# Minibinder substitutions against shikimate kinase

The target is shikimate kinase from Alphaproteobacteria.

Target sequence: MGDDSGAQAASQVLGRRHLVLVGLMGAGKSAIGRRLADLLGRPFADSDTVVEAEAGQTISDIFARDGEDAFRHMEEAVLKRLLGGAPAVIATGGGAFLRPANRVHIKRSGLSVWLRAELDVLVGRLRRPATRPLLAGDSTRNALTTLMEKRYPVYAKADVVVVSEDVAHAVTVRRTLAAIAAVTA

Starting binder: MPEERFRKHLPVTEKVLKIILELYPGLTPEQRAIVDRMVERSVKSDAFSVIESMMELQLRDLLGED

Predicted complex (target, then binder):
């Protein structure tokens, strides 16, 4: 009855819709997304990874060479293509859901889940490895606080919110399946 | 002078600018050059996207160095 019956219930609610994960870096979108995809019997894609593979360069390089707008157009194109394919679990970059066009694409053919993490959870996940204190120090905490203040009101537009606590990913996966299964038509 | 460049290209609050300036010294010279171009590129770069990229550069660097 555990994860298998939760996955079956969630799969029934999802139908042909993609499962789209949104939220800040450190929220666990890829790790949790891969586990969800396995349980749902669906392919997994990370849209940022697809952008980098198709561009042959990192997102930072795209941004620095061609500007943010060029990256955001590539991001949107990749997202549209993934959403036009077989039902998948898609992890998105932290900025993807902030663009209204992307929210429209996701709404048409997917169910969005905001993996909402509290500050301490995000800090803990980004402190690895602890050999780089800047990522673990006040600068990281301040940066995350600022991103949360700006972005969380927009992430709240997701269809489902799942709070990620300082718990194992398996717990968050079960909560996500349960939350999806509870969505009414 | 990174502060002068950032003020010129990132019309953001002093709070947000301070955060960018706090993250900047933790980057390698190569990573700083990338960030400098991000800030200067196109009409306006979103300061929150710059913050996220700076954090991702540091994370990717840690993973790549083994």
């Amino acid at each position: 009855m555990g994860d298998d019956s939760g996955a079956q219930a969630a799969s029934q609610v999802l139908g042909r819709r993609h499962l789209v994960l949104v939220g800040l870096m450190g929220a666990g979108k890829s790790a949790i997304g891969r586990r969800l995809a396995d349980l749902l019997g669906r392919p997994f894609a990370d849209s940022d990874t697809v952008v980098e593979a198709e561009a042959g360069q990192t997102i930072s390089d795209i941004f620095a060479r061609d500007g943010e707008d060029a990256f955001r157009h590539m991001e949107e194109a990749v997202l549209k293509r993934l959403l036009g394919g077989a039902p998948a679990v898609i992890a998105t970059g932290g900025g993807a859901f902030l663009r209204p066009a992307n929210r429209v694409h996701i709404k048409r053919s997917g169910l969005s889940v905001w993996l909402r993490a509290e500050l301490d959870v995000l800090v803990g996940r980004l402190r690895r490895p602890a050999t780089r204190p800047l990522l673990a120090g006040d600068s990281t905490r301040n940066a995350l606080t600022t991103l949360m203040e700006k972005r969380y009101p927009v992430y709240a537009k997701a269809d489902v919110v799942v709070v990620s606590e300082d718990v194992a990913h398996a717990v968050t996966v079960r909560r996500t399946l349960a939350a999806i299964a509870a969505v009414t038509a | 002078m990174p502060e002068e460049r950032f003020r010129k290209h990132l019309p953001v609050t002093e709070k947000v600018l301070k955060i960018i300036l706090e993250l900047y010294p933790g980057l390698t010279p190569e990573q700083r050059a990338i960030v400098d171009r991000m800030v200067e590129r196109s009409v306006k770069s979103d300061a929150f996207s710059v913050i996220e990229s700076m954090m991702e550069l540091q994370l990717r660097d840690l993973l790549g160095e083994d």

All structures and binding effects described here are computed, not measured.

## p.Ser45Met and p.Phe48Tyr

The binder's loop residue Ser45 grazes target Phe63 and Glu68, while Phe48, in helix 4, rests on target Thr146, Leu147 and Lys150. As a result of these substitutions, predicted affinity increases, and the variant becomes the template for further changes. Tyr48 keeps the same partners, and Met45 packs against Phe63 and Glu68. Methionine's longer reach may explain the gain, although neither substitution is tested alone.

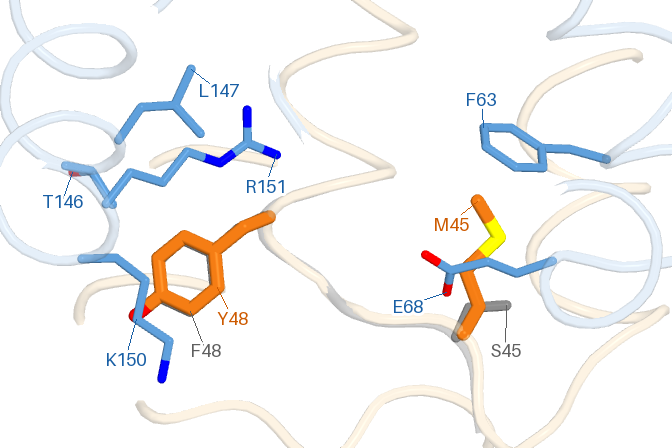
p.Phe48Tyr and p.Ser45Met near target Phe63, Glu68 and Leu147, with old side chains gray, new ones orange and target residues blue. In every panel, a dashed line is a polar contact in that particular model; the text goes by what most predictions agree on, which may be fewer bonds.

## p.Asp46Ser, p.Tyr48Lys, p.Ser53Gly and p.Glu56Gln

Asp46 makes a backbone hydrogen bond to target Glu68, and Tyr48 covers the target's Leu147 patch. Ser53 brushes target Ser60 and Phe63, and Glu56 meets target Met25. By the model's reckoning, this variant is a much weaker binder than the template. No reliable pose emerges. Lysine may be repelled by target Lys150, and glycine may loosen helix 4.

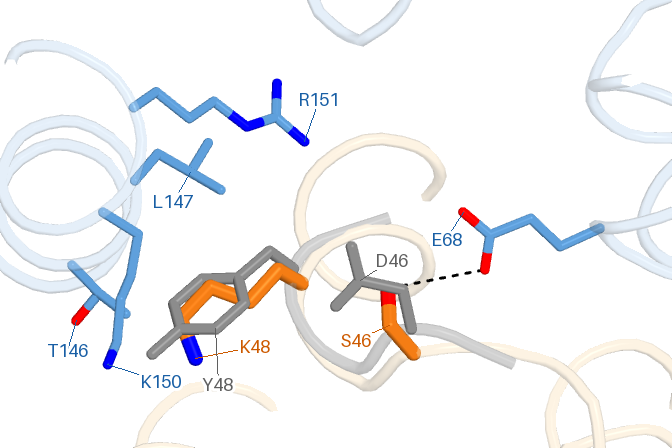
p.Tyr48Lys and p.Asp46Ser near target Glu68, Leu147 and Lys150.

## p.Glu22Met, p.Ser49Ala, p.Leu57Tyr and p.Gln58Val

Glu22 hydrogen-bonds to target Asn142, and Ser49 to target Glu68 and Arg72. Leu57 and Gln58 lie against target Ser60 and Leu135, respectively. The predicted effect on binding, judged against the template, is a large reduction. Met22 contacts target Ser139 and Tyr57 hydrogen-bonds to Ser60, but Ala49 and Val58 scarcely reach the target. Losing the hydrogen bonds at positions 22 and 49 plausibly contributes.

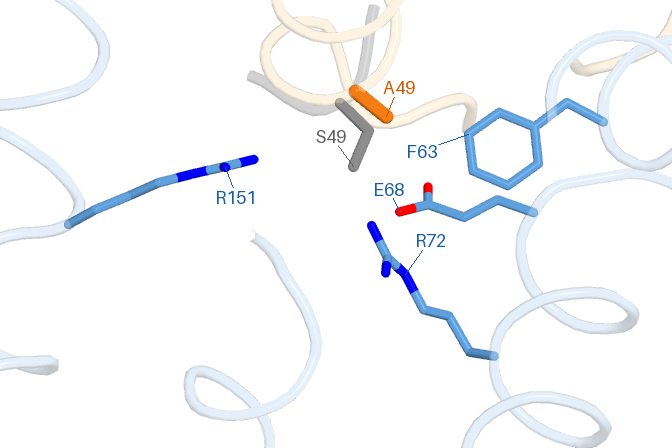
p.Ser49Ala near target Phe63, Glu68 and Arg72.

## p.Ile19Val, p.Leu23Met, p.Arg41Tyr and p.Asp61Glu

In helix 2, Ile19 and Leu23 cover target Ser139, Asn142 and Ala143. Arg41 lies along target Ala64 to Asp66, hydrogen-bonding to the Arg65 backbone, and binder Asp61 skims target Arg132. Predicted binding after these substitutions is far weaker. The complex is too uncertain to interpret, though a rigid tyrosine may be a poor replacement for flexible, charged arginine.

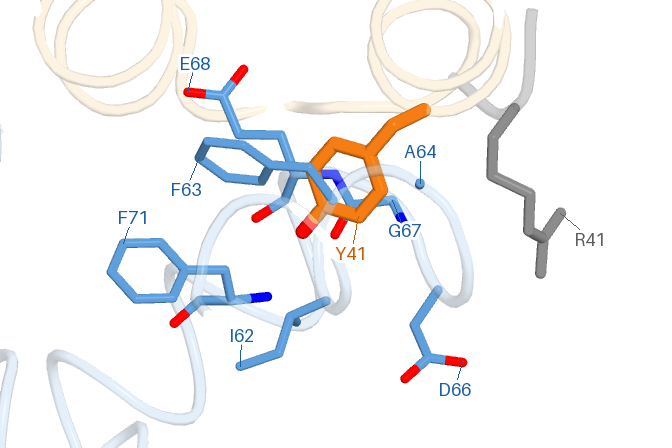
p.Arg41Tyr, superimposed on the template's pose, near target Phe63, Ala64 and Asp66.

## p.Lys15Ile and p.Glu56Asp

Lys15 forms a salt bridge with target Glu149, and Glu56 leans on target Met25. As a result of this pair, computed affinity decreases. Ile15 has no lasting partner, and the shorter Asp56 hardly reaches Met25. Either the lost charge pair or the reduced packing could be responsible.

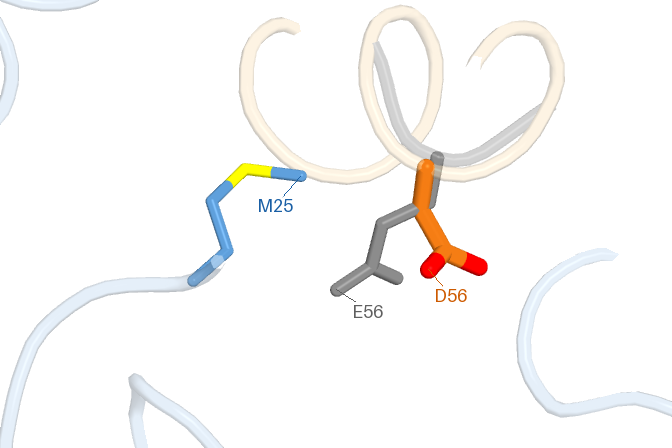
p.Glu56Asp beside target Met25.

## p.Ile19Val, p.Met38Ala, p.Arg41Lys and p.Ser53Ile

Ile19 contacts target Asn142 and Ala143. In helix 3, Met38 spans target Ser60, Phe63 and Ala64, and Arg41 follows target Ala64 to Asp66. Ser53 only brushes target Ser60 and Phe63. By the model's reckoning, the variant is a stronger binder, and it becomes the template. Val19 keeps both partners, Ala38 retains only Phe63, and Lys41 only Arg65. Ile53 now packs on Phe63. Shifting hydrophobic bulk from position 38 to 53 may suit that ring, but the contributions cannot be separated.

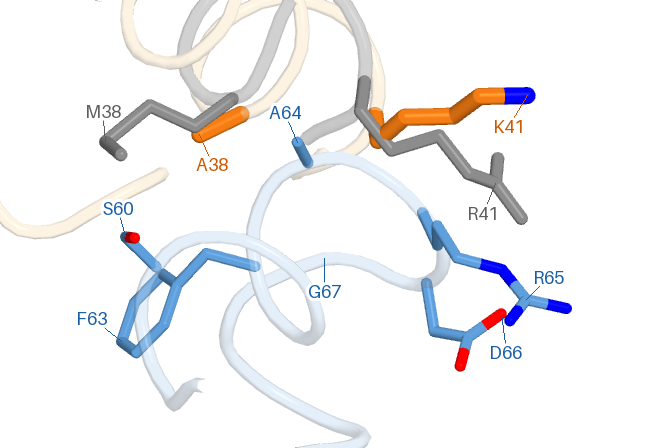
p.Arg41Lys and p.Met38Ala near target Ser60, Phe63, Ala64 and Arg65.

## p.Leu62Glu and p.Asp66Ser

Leu62 rests on target Arg132, while the binder's terminal Asp66 has no steady contact. The predicted effect on binding is about neutral, and the template stays. Glu62 forms a salt bridge with Arg132, hydrogen-bonds to target Thr131 and touches target Arg128; Ser66 remains free. The cost of removing water from these polar groups may offset the new bonds.

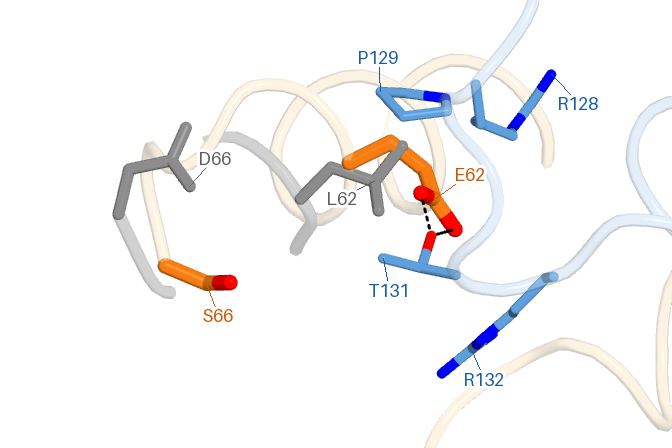
p.Leu62Glu and p.Asp66Ser with target Arg128, Thr131 and Arg132.

## p.Glu52Asp and p.Leu63Arg

Binder Glu52 pairs with target Arg151 and contacts target Met25, whereas Leu63 has no regular partner. Modelled binding after these substitutions is about the same, so neither is kept. Arg63 stays unengaged. Asp52 preserves the salt bridge, although the Met25 contact and some packing on target Ala143 disappear. Charge appears to matter more than length at position 52.

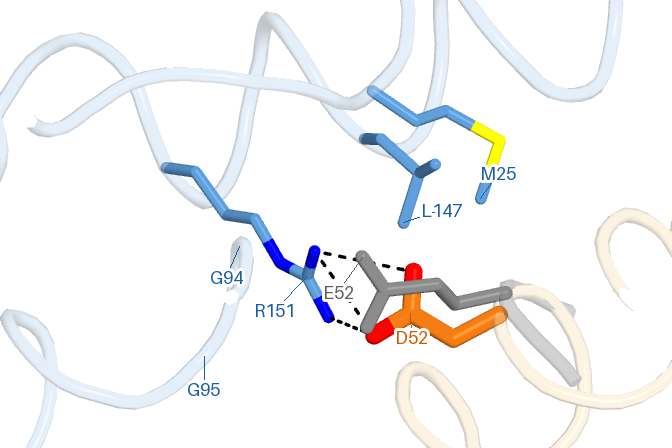
p.Glu52Asp near target Met25 and Arg151.

## p.Ala38Val, p.Ser42Glu, p.Glu52Leu and p.Leu57Phe

Ala38 touches target Phe63, and Ser42 hydrogen-bonds to the backbone of target Glu68. Binder Glu52 pairs with target Arg151, and Leu57 meets target Ser60. As a result of these changes, predicted affinity falls sharply. The model finds no convincing arrangement. Leucine cannot pair with Arg151, and Glu42 may be repelled by Glu68.

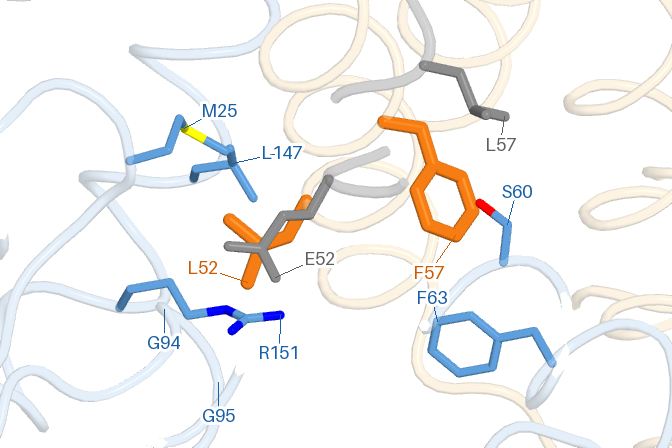
p.Glu52Leu and p.Leu57Phe near target Met25, Ser60 and Arg151.

## p.Ala38Leu, p.Tyr48Asp, p.Glu52Lys and p.Leu57Val

Ala38, Tyr48 and Leu57 pack on target Phe63, Leu147 and Ser60, respectively, and binder Glu52 engages target Arg151. By the model's reckoning, this variant binds far more weakly than the template. Its placement is unresolved. Reversing the charge opposite Arg151 and removing the ring over Leu147 are both plausible causes.

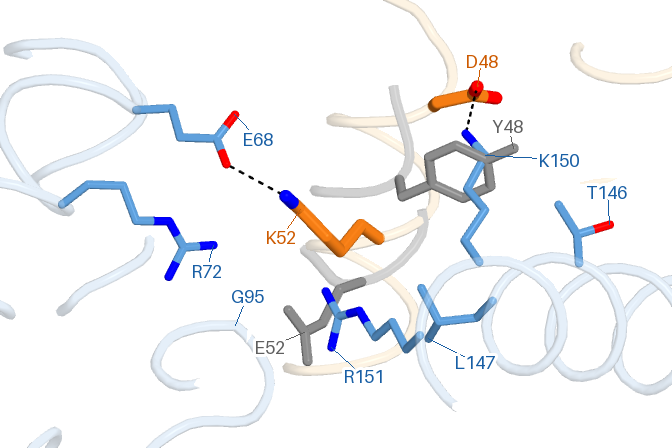
p.Glu52Lys and p.Tyr48Asp near target Leu147, Lys150 and Arg151.

## p.Ile34Lys and p.Glu56Pro

Ile34 sits against target Ser60, and Glu56 against target Met25. The computed effect on binding is a large reduction. Both contacts persist, and Lys34 adds a salt bridge to target Asp61, so the contacts do not explain the loss. Proline, which lacks a backbone amide hydrogen, may destabilize helix 4.

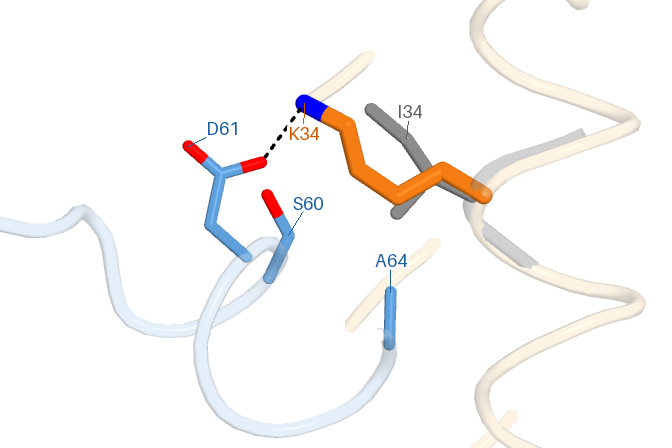
p.Ile34Lys near target Ser60, Asp61 and Ala64.

## p.Ala38His and p.Met45Tyr

Ala38 and Met45 both contact target Phe63, and Met45 also reaches target Glu68. Predicted binding after these substitutions is much weaker. His38 touches both target residues, while Tyr45 leaves Phe63 and only grazes Glu68. The two rigid rings may fit here less well than alanine and flexible methionine.

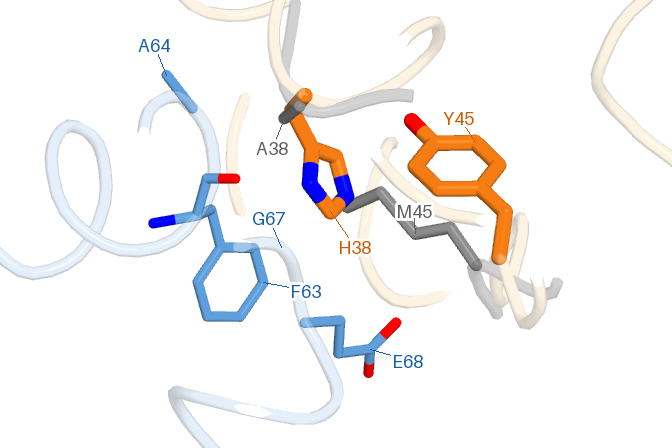
p.Ala38His and p.Met45Tyr near target Phe63 and Glu68.

## p.Ser42Gly, p.Met55Ile, p.Glu56Phe and p.Leu57Ile

Ser42 bonds to the target's Glu68 backbone, and Met55 nestles among target Met25, Ala143 and Leu144. Glu56 and Leu57 contact target Met25 and Ser60, respectively. As a result of these substitutions, predicted affinity decreases. Gly42 and Phe56 make no steady contacts, Ile55 keeps only Met25, and Ile57 scarcely meets Ser60. Branching near the backbone may deny isoleucine the reach of the residues it replaces.

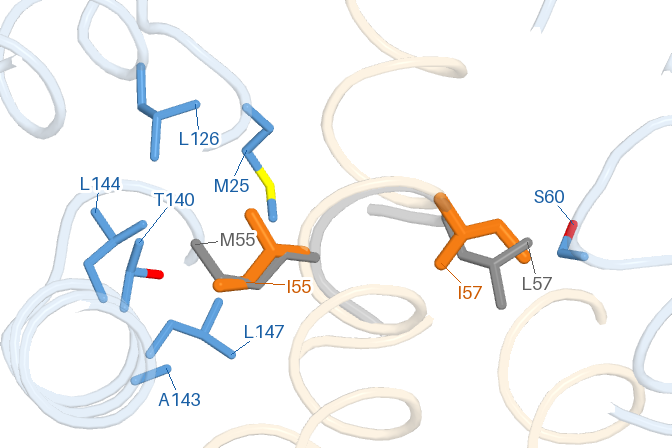
p.Met55Ile and p.Leu57Ile near target Met25, Ser60, Ala143 and Leu144.

## p.Glu22Asp and p.Ser42Ile

Glu22 hydrogen-bonds to target Asn142, and Ser42 to the backbone of target Glu68. By the model's reckoning, the variant is a far weaker binder than the template. No dependable pose results. Aspartate may be too short to reach Asn142, and isoleucine lacks serine's hydroxyl.

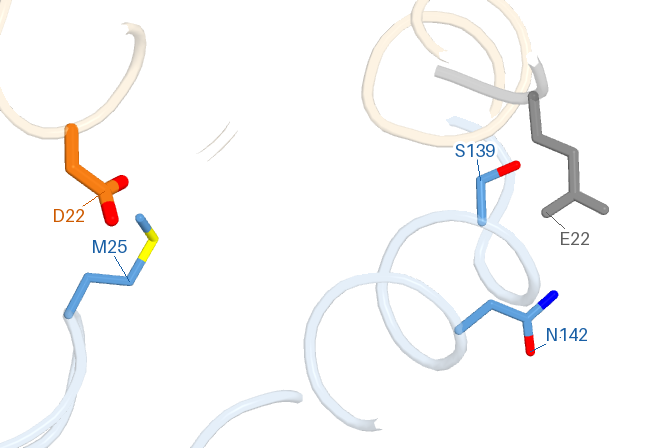
p.Glu22Asp, superimposed on the template's pose, near target Ser139 and Asn142.

## p.Met45His, p.Asp46Phe, p.Glu52Asn and p.Ile53Phe

Met45 and Ile53 pack on target Phe63, the Asp46 backbone bonds to target Glu68, and binder Glu52 pairs with target Arg151. The predicted effect on binding is a steep reduction. The binder cannot be placed with confidence. Asparagine removes the charge facing Arg151, and the added rings may crowd Phe63 and Glu68.

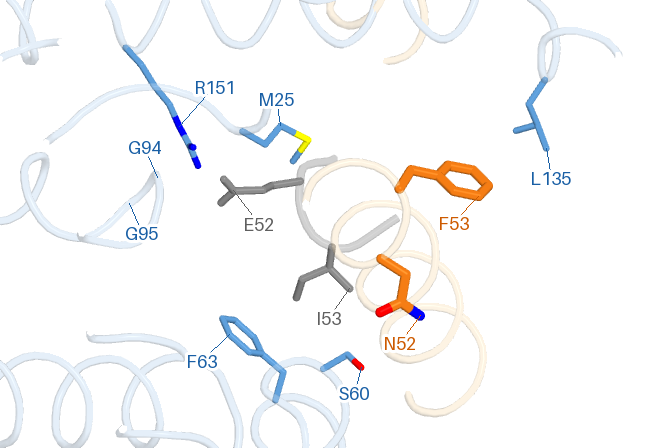
p.Ile53Phe and p.Glu52Asn, superimposed on the template's pose, near target Phe63 and Arg151.

## p.Asp46Ser and p.Arg60His

Asp46 bonds through its backbone to target Glu68, despite their like charges, and Arg60 forms a salt bridge with the target's Glu52. Predicted binding after these substitutions is about the same, and the template stands. Ser46 keeps the backbone bond, while His60 disengages. Relieved repulsion may balance the lost bridge, or both may matter little.

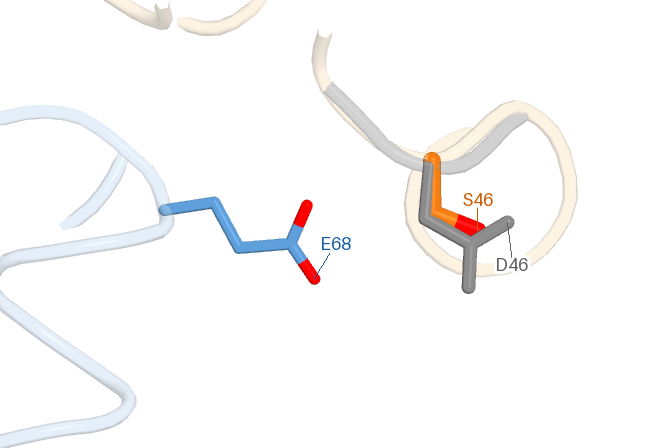
p.Asp46Ser beside target Glu68.

## p.Arg37Tyr, p.Met45Tyr, p.Met55His and p.Gln58Met

Arg37 contacts target Ala64, Met45 target Phe63 and Glu68, and Gln58 target Leu135. Met55 lies among target Met25, Ala143 and Leu144. As a result of these changes, computed affinity drops greatly. The pose is uncertain, but polar histidine probably suits the hydrophobic surroundings of position 55 poorly.

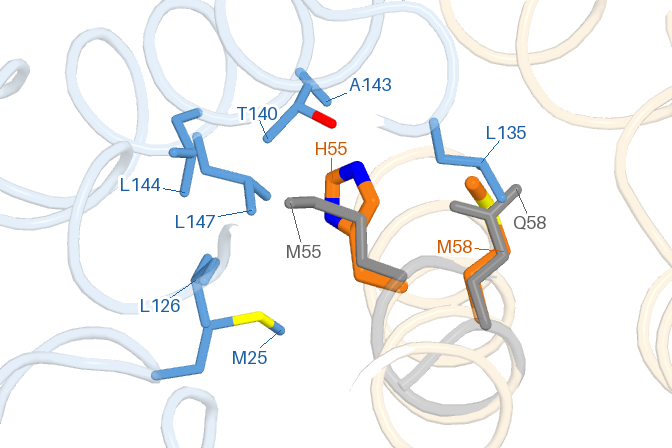
p.Met55His and p.Gln58Met, superimposed on the template's pose, near target Met25, Leu135 and Leu144.

## The resulting binder

The best design carries p.Ile19Val, p.Met38Ala, p.Arg41Lys, p.Ser45Met, p.Phe48Tyr and p.Ser53Ile. It is predicted to bind far better than the starting design, with a confidently modelled interface.

Final binder: MPEERFRKHLPVTEKVLKVILELYPGLTPEQRAIVDRAVEKSVKMDAYSVIEIMMELQLRDLLGED

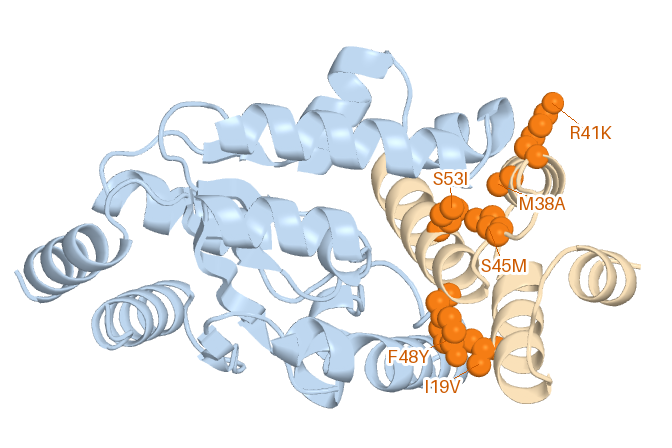
The final complex, with the target pale blue, the binder pale orange and side chains that differ from the start as orange spheres.

## What the target asks of a binder

The predictions favor hydrophobic cover for target Phe63, supplied by binder Ala38, Met45 and Ile53. They also favor an aromatic ring at binder position 48, over target Leu147, and methionine at 55, among target Met25, Ala143 and Leu144.

The preferred polar contacts are an acid at binder position 52 for target Arg151, serines at 42 and 49 for target Glu68, Glu22 for target Asn142, and Lys15 for target Glu149. Binder positions 46, 60, 62, 63 and 66 appear more tolerant, and an added salt bridge does not guarantee a predicted gain.

The predictions disfavor charge at binder position 48, loss of the acid at 52, rings at 45 and proline within helix 4. Because every variant combines substitutions, these preferences for individual positions remain inferences.